Design review of a minibinder against a Hyphomicrobiales DUF995 protein

The target is a DUF995 domain-containing protein from Hyphomicrobiales: MKFRLSVTALFFTCVPLSTTLSATLPEGATELSSQEVRSMYEGKSSDWKSVRIFFASDGSAKMVRKDKKAYGEGNWKVSGNKMCLTIETVQVASGKKQKVDDCYTWHKSGEKYFMRWSGDEAKADAYRDNEPSRLSKGDRVSKEFAGLKK

The starting binder is: NKKQEKKIKKFRERYDDLDDKVNGVGGHVSPKTRKKARKELEKLLDELEDFYETAGLSPELAKQVVKIAKEAQELLAEL

Structure prediction before any mutation:
Amino acid sequence: MKFRLSVTALFFTCVPLSTTLSATLPEGATELSSQEVRSMYEGKSSDWKSVRIFFASDGSAKMVRKDKKAYGEGNWKVSGNKMCLTIETVQVASGKKQKVDDCYTWHKSGEKYFMRWSGDEAKADAYRDNEPSRLSKGDRVSKEFAGLKK
Amino acid sequence: NKKQEKKIKKFRERYDDLDDKVNGVGGHVSPKTRKKARKELEKLLDELEDFYETAGLSPELAKQVVKIAKEAQELLAEL
């Protein structure tokens, strides 16, 4: 039997309706200042889909994959309303490395924040409006990073 | 069989590289990277299938190939 028939059979039933959390910028949205963007990340850890990242005050960053298959380190910096992240990742099993460069652009409207990832910049509705809730004070990364690096 | 084991190791490495590329940062992957990863995963699955059907694998090695294929199918379904 071909492996691909199994993939086809897996698609059919009880597909949860995923509401896309994408948005366009509302009228009157403004760019965050560099200081506001820096305050968004500095001294905080992200809890993203596959990774956690700590954004240290000195501009360094450390990353772990939640499934423990990789770790990484590098730098983050702010320019205008944009945070840019450069991380070299390492696969735990092989030692193979990959370089990741991403930027995140921020706007606000009232109490809501809108973020666009650099890979989505061609889409008008590519903003996400729940990203601040993914960041919290404290370093929840460096201990696991050190354990994976060994 | 040493040649078979080496080839399975290469398949594992190809899968691990693709997984790292698409899951490496923030759960964000560009449309270009997503499209390329889909193509590479489909190619990997075709090659795993051909190897599984033609190489005369022991039960132990066949299990390893199936495990890589299952992981690749699951990753492809996420993309």

All structures and binding effects here are computer predictions, not measurements.

The binder with Glu13Phe and Val25Leu should bind less avidly than the template, the best design so far and initially the starting binder. In the binder's first helix, Glu13 makes no lasting contact, while its loop residue Val25 rests on target Val100. The variant has no reliable pose. Leucine may crowd that spot, but either change could be responsible.

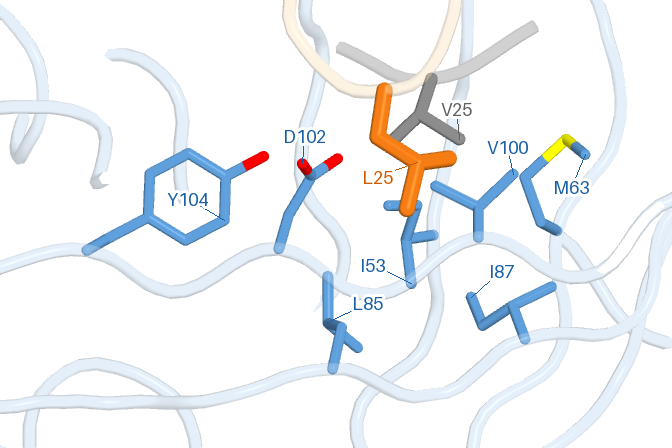
Val25Leu near target Val100, Asp102 and Tyr104, with the old side chain gray, the new one orange and target residues blue. Each close-up shows one of several predicted models, with close polar atoms joined by dashes; the description keeps to bonds found in a majority of the models.

His28Met is predicted to have essentially no effect on binding. The binder's loop histidine lies against target Tyr104, Trp117 and Arg128, hydrogen bonding to the arginine. Methionine loses that bond but keeps the packing and reaches target Met115, while binder Glu71 gains a salt bridge to target Lys69. These gains may offset the loss. The template keeps histidine.

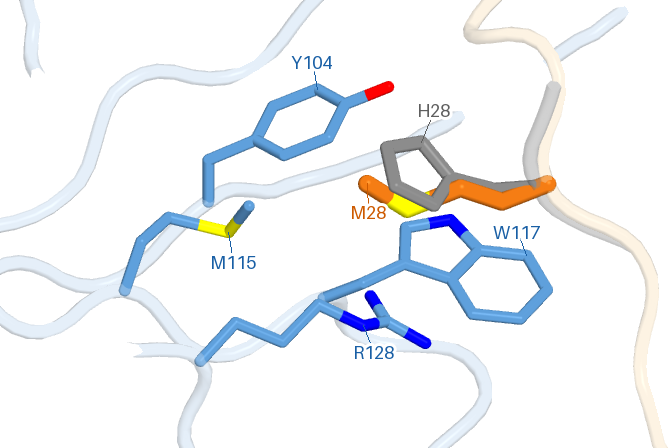
His28Met among target Tyr104, Met115, Trp117 and Arg128.

Predicted binding under Asn23Gly is impaired. The binder's Asn23, late in the first helix, hydrogen bonds to target Ser50, and the variant cannot be placed with confidence. Glycine removes the amide and tends to loosen helices, either of which could explain the loss.

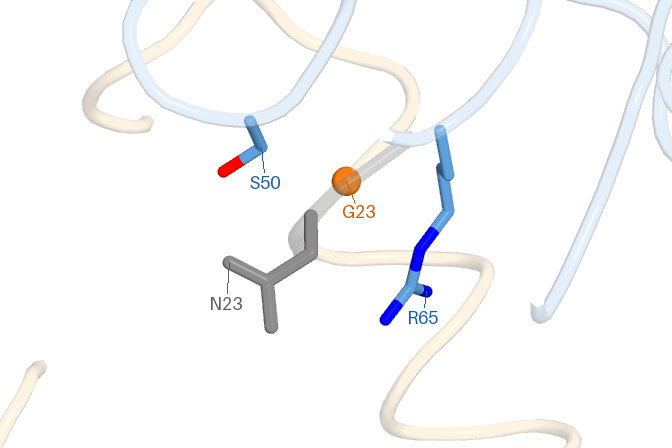
Asn23Gly laid onto the template's pose, with target Ser50 and Arg65.

With Lys21Leu, modelled binding is unaffected. The lysine, in the binder's first helix, only grazes target Gln98, and leucine makes no persistent contact. The position seems peripheral, and the change is not kept.

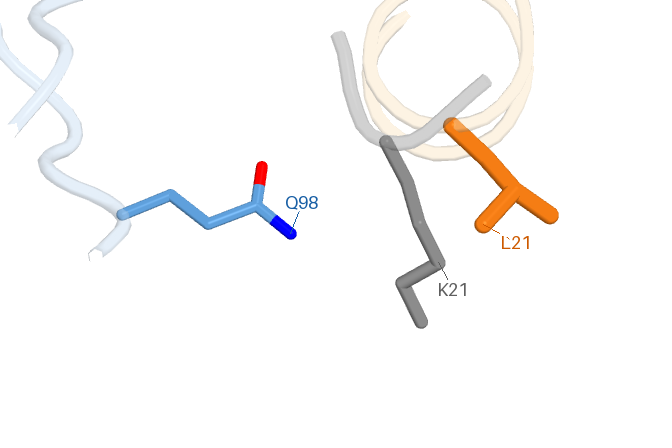
Lys21Leu near target Gln98.

In the Asp16His variant, the binder's predicted hold on the target is weaker. Asp16 of the binder's first helix only brushes target Gln91, yet histidine leaves the pose uncertain. So faint a contact does not explain the result, though the bulkier ring may fit poorly.

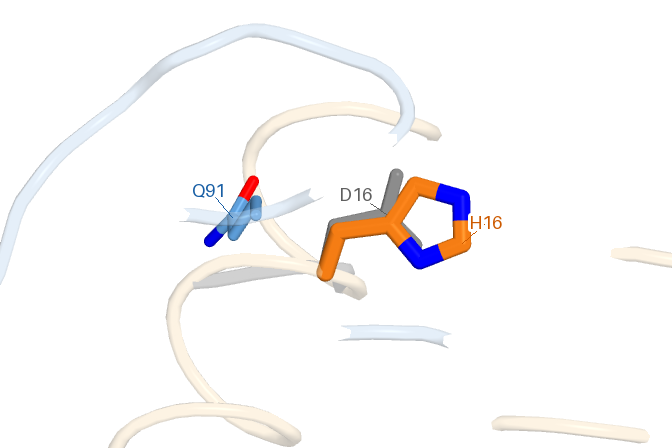
Asp16His laid onto the template's pose, with target Gln91.

Should the binder carry Asp20Phe and Lys21Pro, its predicted affinity will hold steady. Binder Asp20 hydrogen bonds to target Thr89 and leans on Gln91; phenylalanine instead packs against target Ala70, Gln91 and Gln98. The proline makes no lasting contact, and the salt bridge from binder Glu71 to target Lys69 appears again. Packing may substitute for the hydrogen bond here, but neither change is adopted.

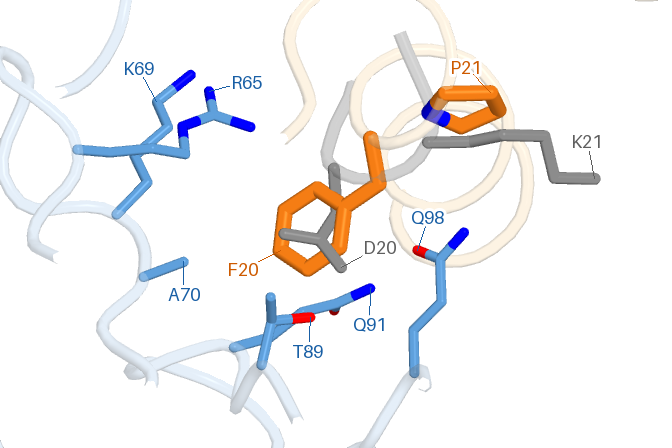
Asp20Phe and Lys21Pro with target Ala70, Thr89, Gln91 and Gln98.

The binder with Glu71Ala should bind about as avidly as the template. Glu71, in the binder's third helix, only skims target Lys69 in the template, and alanine loses that touch. The acid appears dispensable here, but the template retains it.

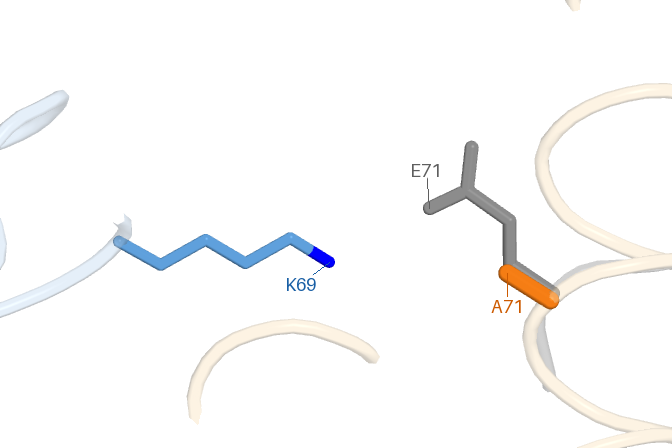
Glu71Ala near target Lys69.

Together, Leu48Met and Glu71Val are predicted to weaken binding. The binder's Leu48, in the second helix, packs against target Phe3, and the variant finds no dependable pose. Since alanine is tolerated at binder position 71, losing that acid is an unlikely cause. Either methionine's flexibility or valine's poor fit in a helix could matter.

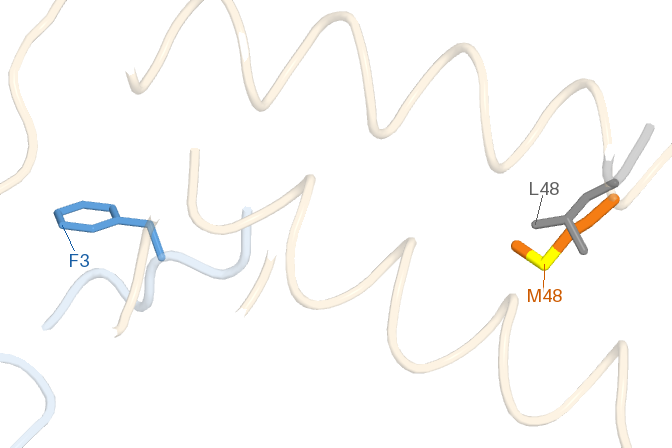
Leu48Met beside target Phe3.

Binding under Asn23Asp and Leu48Ile is expected to be impaired. The changes alter the binder's partners for target Ser50 and Phe3, respectively, and no trustworthy pose emerges. Aspartate gives up the amide's hydrogen bond donor, while isoleucine branches closer to the backbone. The trial cannot separate their effects.

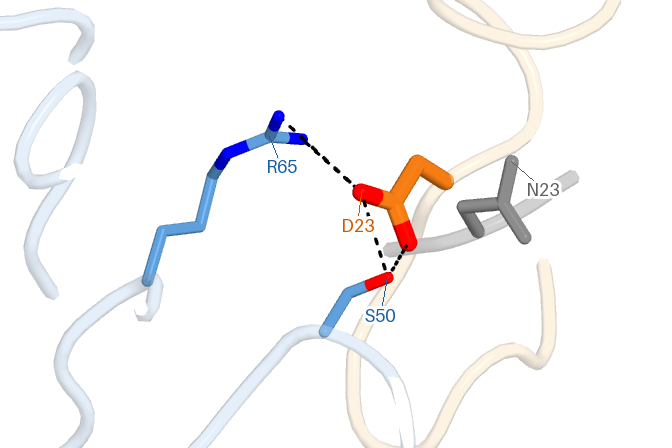
Asn23Asp with target Ser50 and Arg65.

As for Ala69Phe, predicted binding is unaffected. The alanine in the binder's third helix sits against target Phe3, whereas the larger ring makes no steady contact with the target. That packing apparently contributes little, and the template stays as it is.

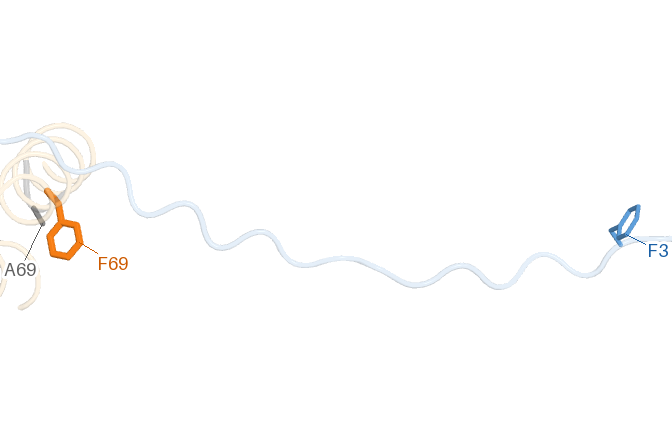
Ala69Phe near target Phe3.

In the Asp16Ala variant, the binder's modelled hold is about unchanged. Alanine brushes target Gln91 as aspartate does, although binder Asp20 stops packing on that glutamine. This suggests that histidine's earlier cost comes from what it adds rather than from the missing charge. Alanine is not carried forward.

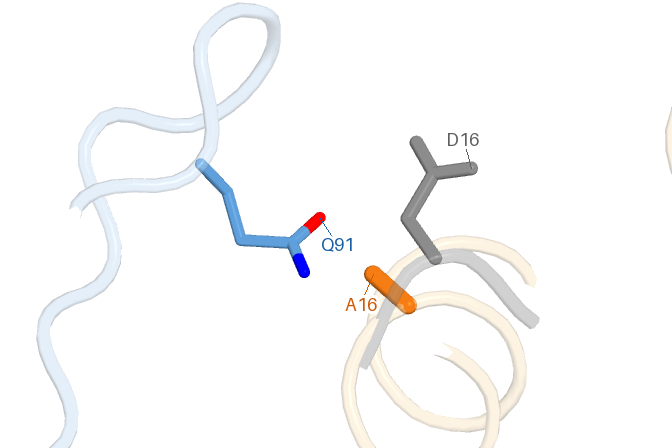
Asp16Ala beside target Gln91.

Should the binder carry Val25Met and Glu53Met, its affinity is predicted to fall. Binder Val25 packs on target Val100, while Glu53 in the second helix grazes target Met1 and Lys2. The variant's placement is uncertain. A larger residue at binder position 25 again accompanies a loss, but again with a second change.

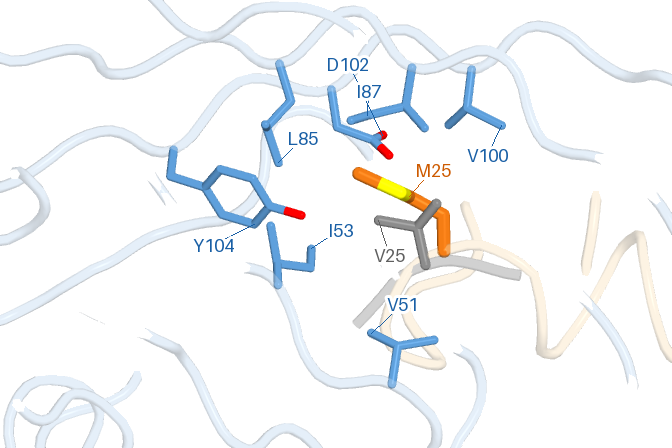
Val25Met near target Val51, Val100 and Tyr104.

The binder with Glu53Asp should bind more avidly than the template. The shorter acid replaces a glancing contact with a hydrogen bond to the backbone of target Met1, perhaps because it holds the carboxylate at a better distance. Binder Asp20 also trades packing on target Gln91 for a hydrogen bond to Gln98, and binder Glu71 forms a salt bridge with target Lys69, so the gain may not be purely local. This variant becomes the template.

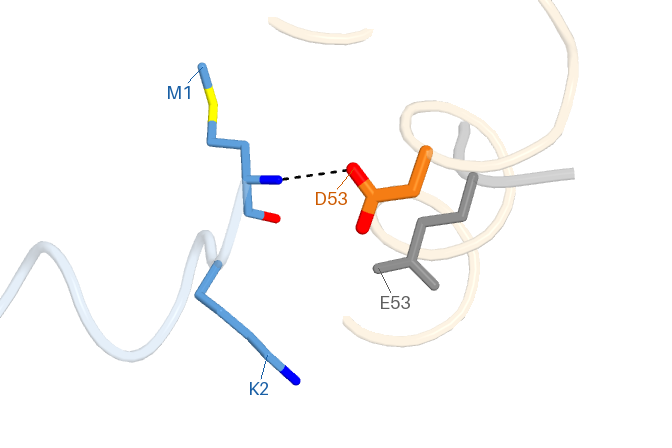
Glu53Asp with target Met1 and Lys2.

Gly27Pro is predicted to improve binding greatly. The glycine in the binder's loop hardly reaches target Lys49 and Arg128. Proline packs against target Trp48, Tyr104 and Trp117, and its backbone hydrogen bonds to that of target Lys49. Its ring probably suits this aromatic surface while stiffening the loop. Binder His28 leaves target Tyr104 and gains a hydrogen bond to Asp120. Binder Asn23 now packs on target Arg65, and binder Asp20 shifts its hydrogen bond from target Gln98 to Gln91. The proline joins the template.

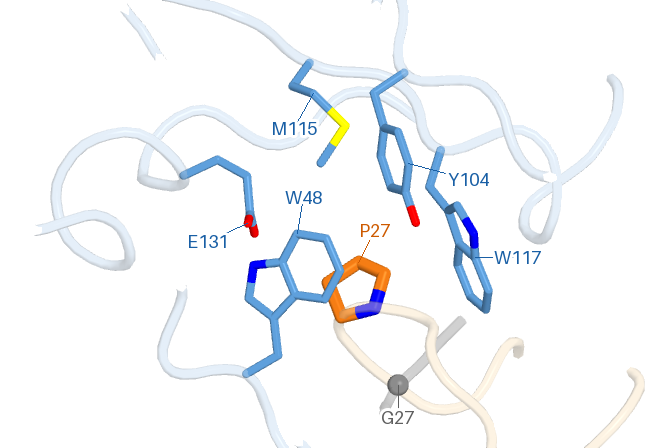
Gly27Pro with target Trp48, Tyr104 and Trp117.

Predicted binding under Asp20Phe, now made alone, is severely impaired. The ring gives up aspartate's hydrogen bond to target Gln91 and spreads across target Ala70, Thr89, Val90, Gln91 and Gln98. Meanwhile, binder Pro27 loses its packing on target Trp117 and its backbone bond to Lys49, and binder Asn23 leaves target Arg65. The bulk may displace the newly seated loop, which would explain why it is tolerated before Pro27 arrives, although that earlier trial also includes Lys21Pro.

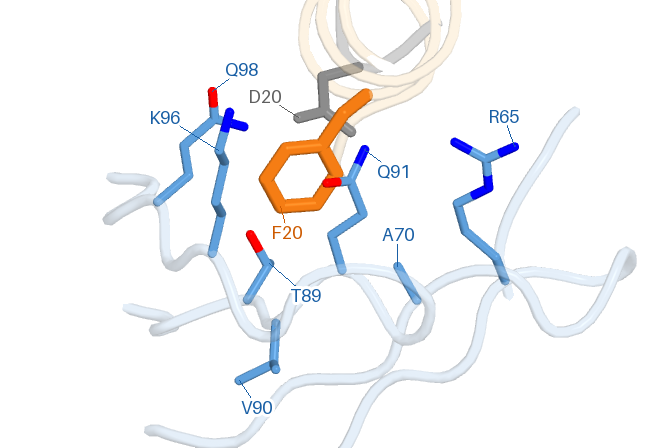
Asp20Phe with target Ala70, Thr89, Val90, Gln91 and Gln98.

When Asp20Asn is paired with Val66Ala, modelled binding suffers. The asparagine hydrogen bonds to target Thr89 and Gln98 instead of Gln91, and alanine drops the light touch between the binder's third helix and target Phe3. These contacts do not clearly explain the loss, and neither change can be singled out.

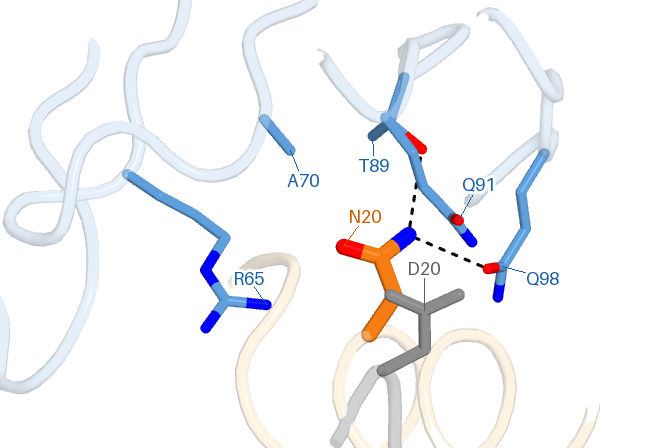
Asp20Asn with target Thr89, Gln91 and Gln98.

In the variant with Asp20Gln and Glu42Asn, the binder's predicted hold is stronger. Glutamine leaves target Gln91 and hydrogen bonds to target Arg65, plausibly through its longer reach. Position 42, in the binder's second helix, has no steady contact before or after. Binder Ser30 gains a hydrogen bond to the backbone of target Gly119, while binder Asn23 and Val29 lose their packing on target Arg65 and Lys49, respectively. The credit belongs to the pair, and both changes enter the template.

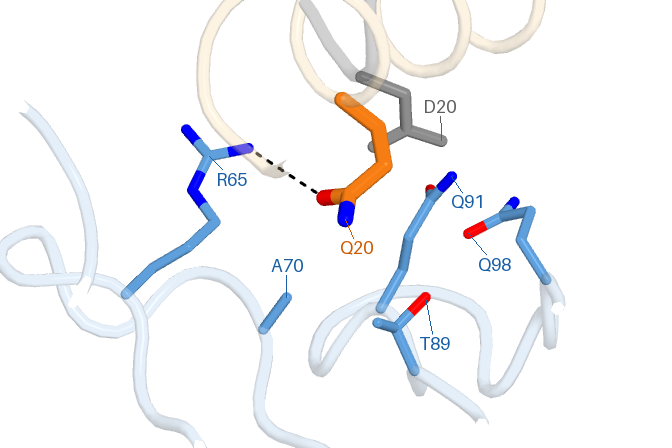
Asp20Gln with target Arg65, Thr89 and Gln91.

Should the binder carry Asn23Asp and Asn42Glu, its affinity is expected to fall sharply. Binder Asn23 both packs on and hydrogen bonds to target Ser50, position 42 has no lasting contact, and the variant lacks a credible pose. Losing the amide at 23 is the likelier cause, since every variant without it fares worse, but the return to Glu42 may contribute.

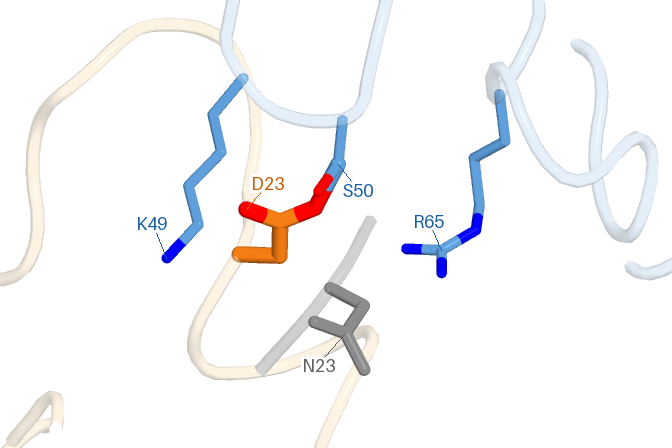
Asn23Asp with target Lys49, Ser50 and Arg65.

The best design carries Asp20Gln, Gly27Pro, Glu42Asn and Glu53Asp, has a confidently modelled interface, and is predicted to bind far better than the starting binder: NKKQEKKIKKFRERYDDLDQKVNGVGPHVSPKTRKKARKELNKLLDELEDFYDTAGLSPELAKQVVKIAKEAQELLAEL

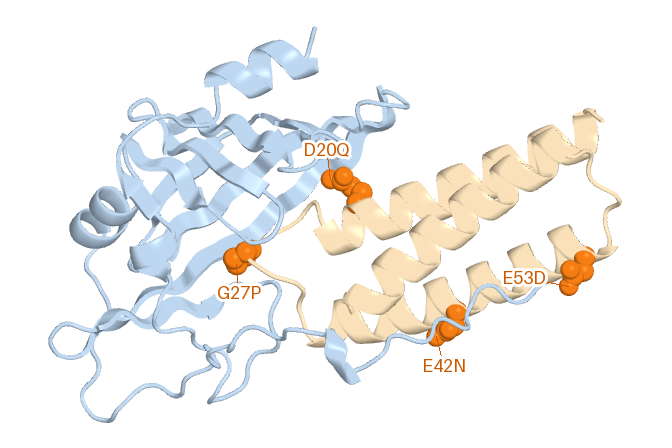
The final complex, with the target pale blue, the binder pale orange and side chains that differ from the start as orange spheres.

Above all, the predictions favor a binder loop seated on the target's aromatic patch of Trp48, Tyr104 and Trp117, with proline at binder position 27 and a backbone hydrogen bond to target Lys49. Binder His28 adds packing and hydrogen bonds to target Asp120 and Arg128, though methionine serves about equally in the starting loop. Binder Ser30 bonds to the backbone of target Gly119, and a compact valine at 25 covers target Val100.

Along the binder's first helix, the predictions favor polar side chains: asparagine at 23 for target Ser50, glutamine at 20 for target Arg65 (tested only with Asn42), and a small residue at 16. Binder Asp17 and Asp19 form salt bridges with target Lys96 and Arg65, respectively, but are never varied. Aspartate is favored at binder position 53, although the final interface shows no steady contact with the target's N-terminus. Binder positions 21, 69 and 71 tolerate the single changes tried.

The predictions argue against glycine at binder position 23, histidine at 16, and phenylalanine at 20 once Pro27 is present. Aspartate at 23, larger residues at 25 and replacements for Leu48 also look unfavorable, though each is seen only alongside another change.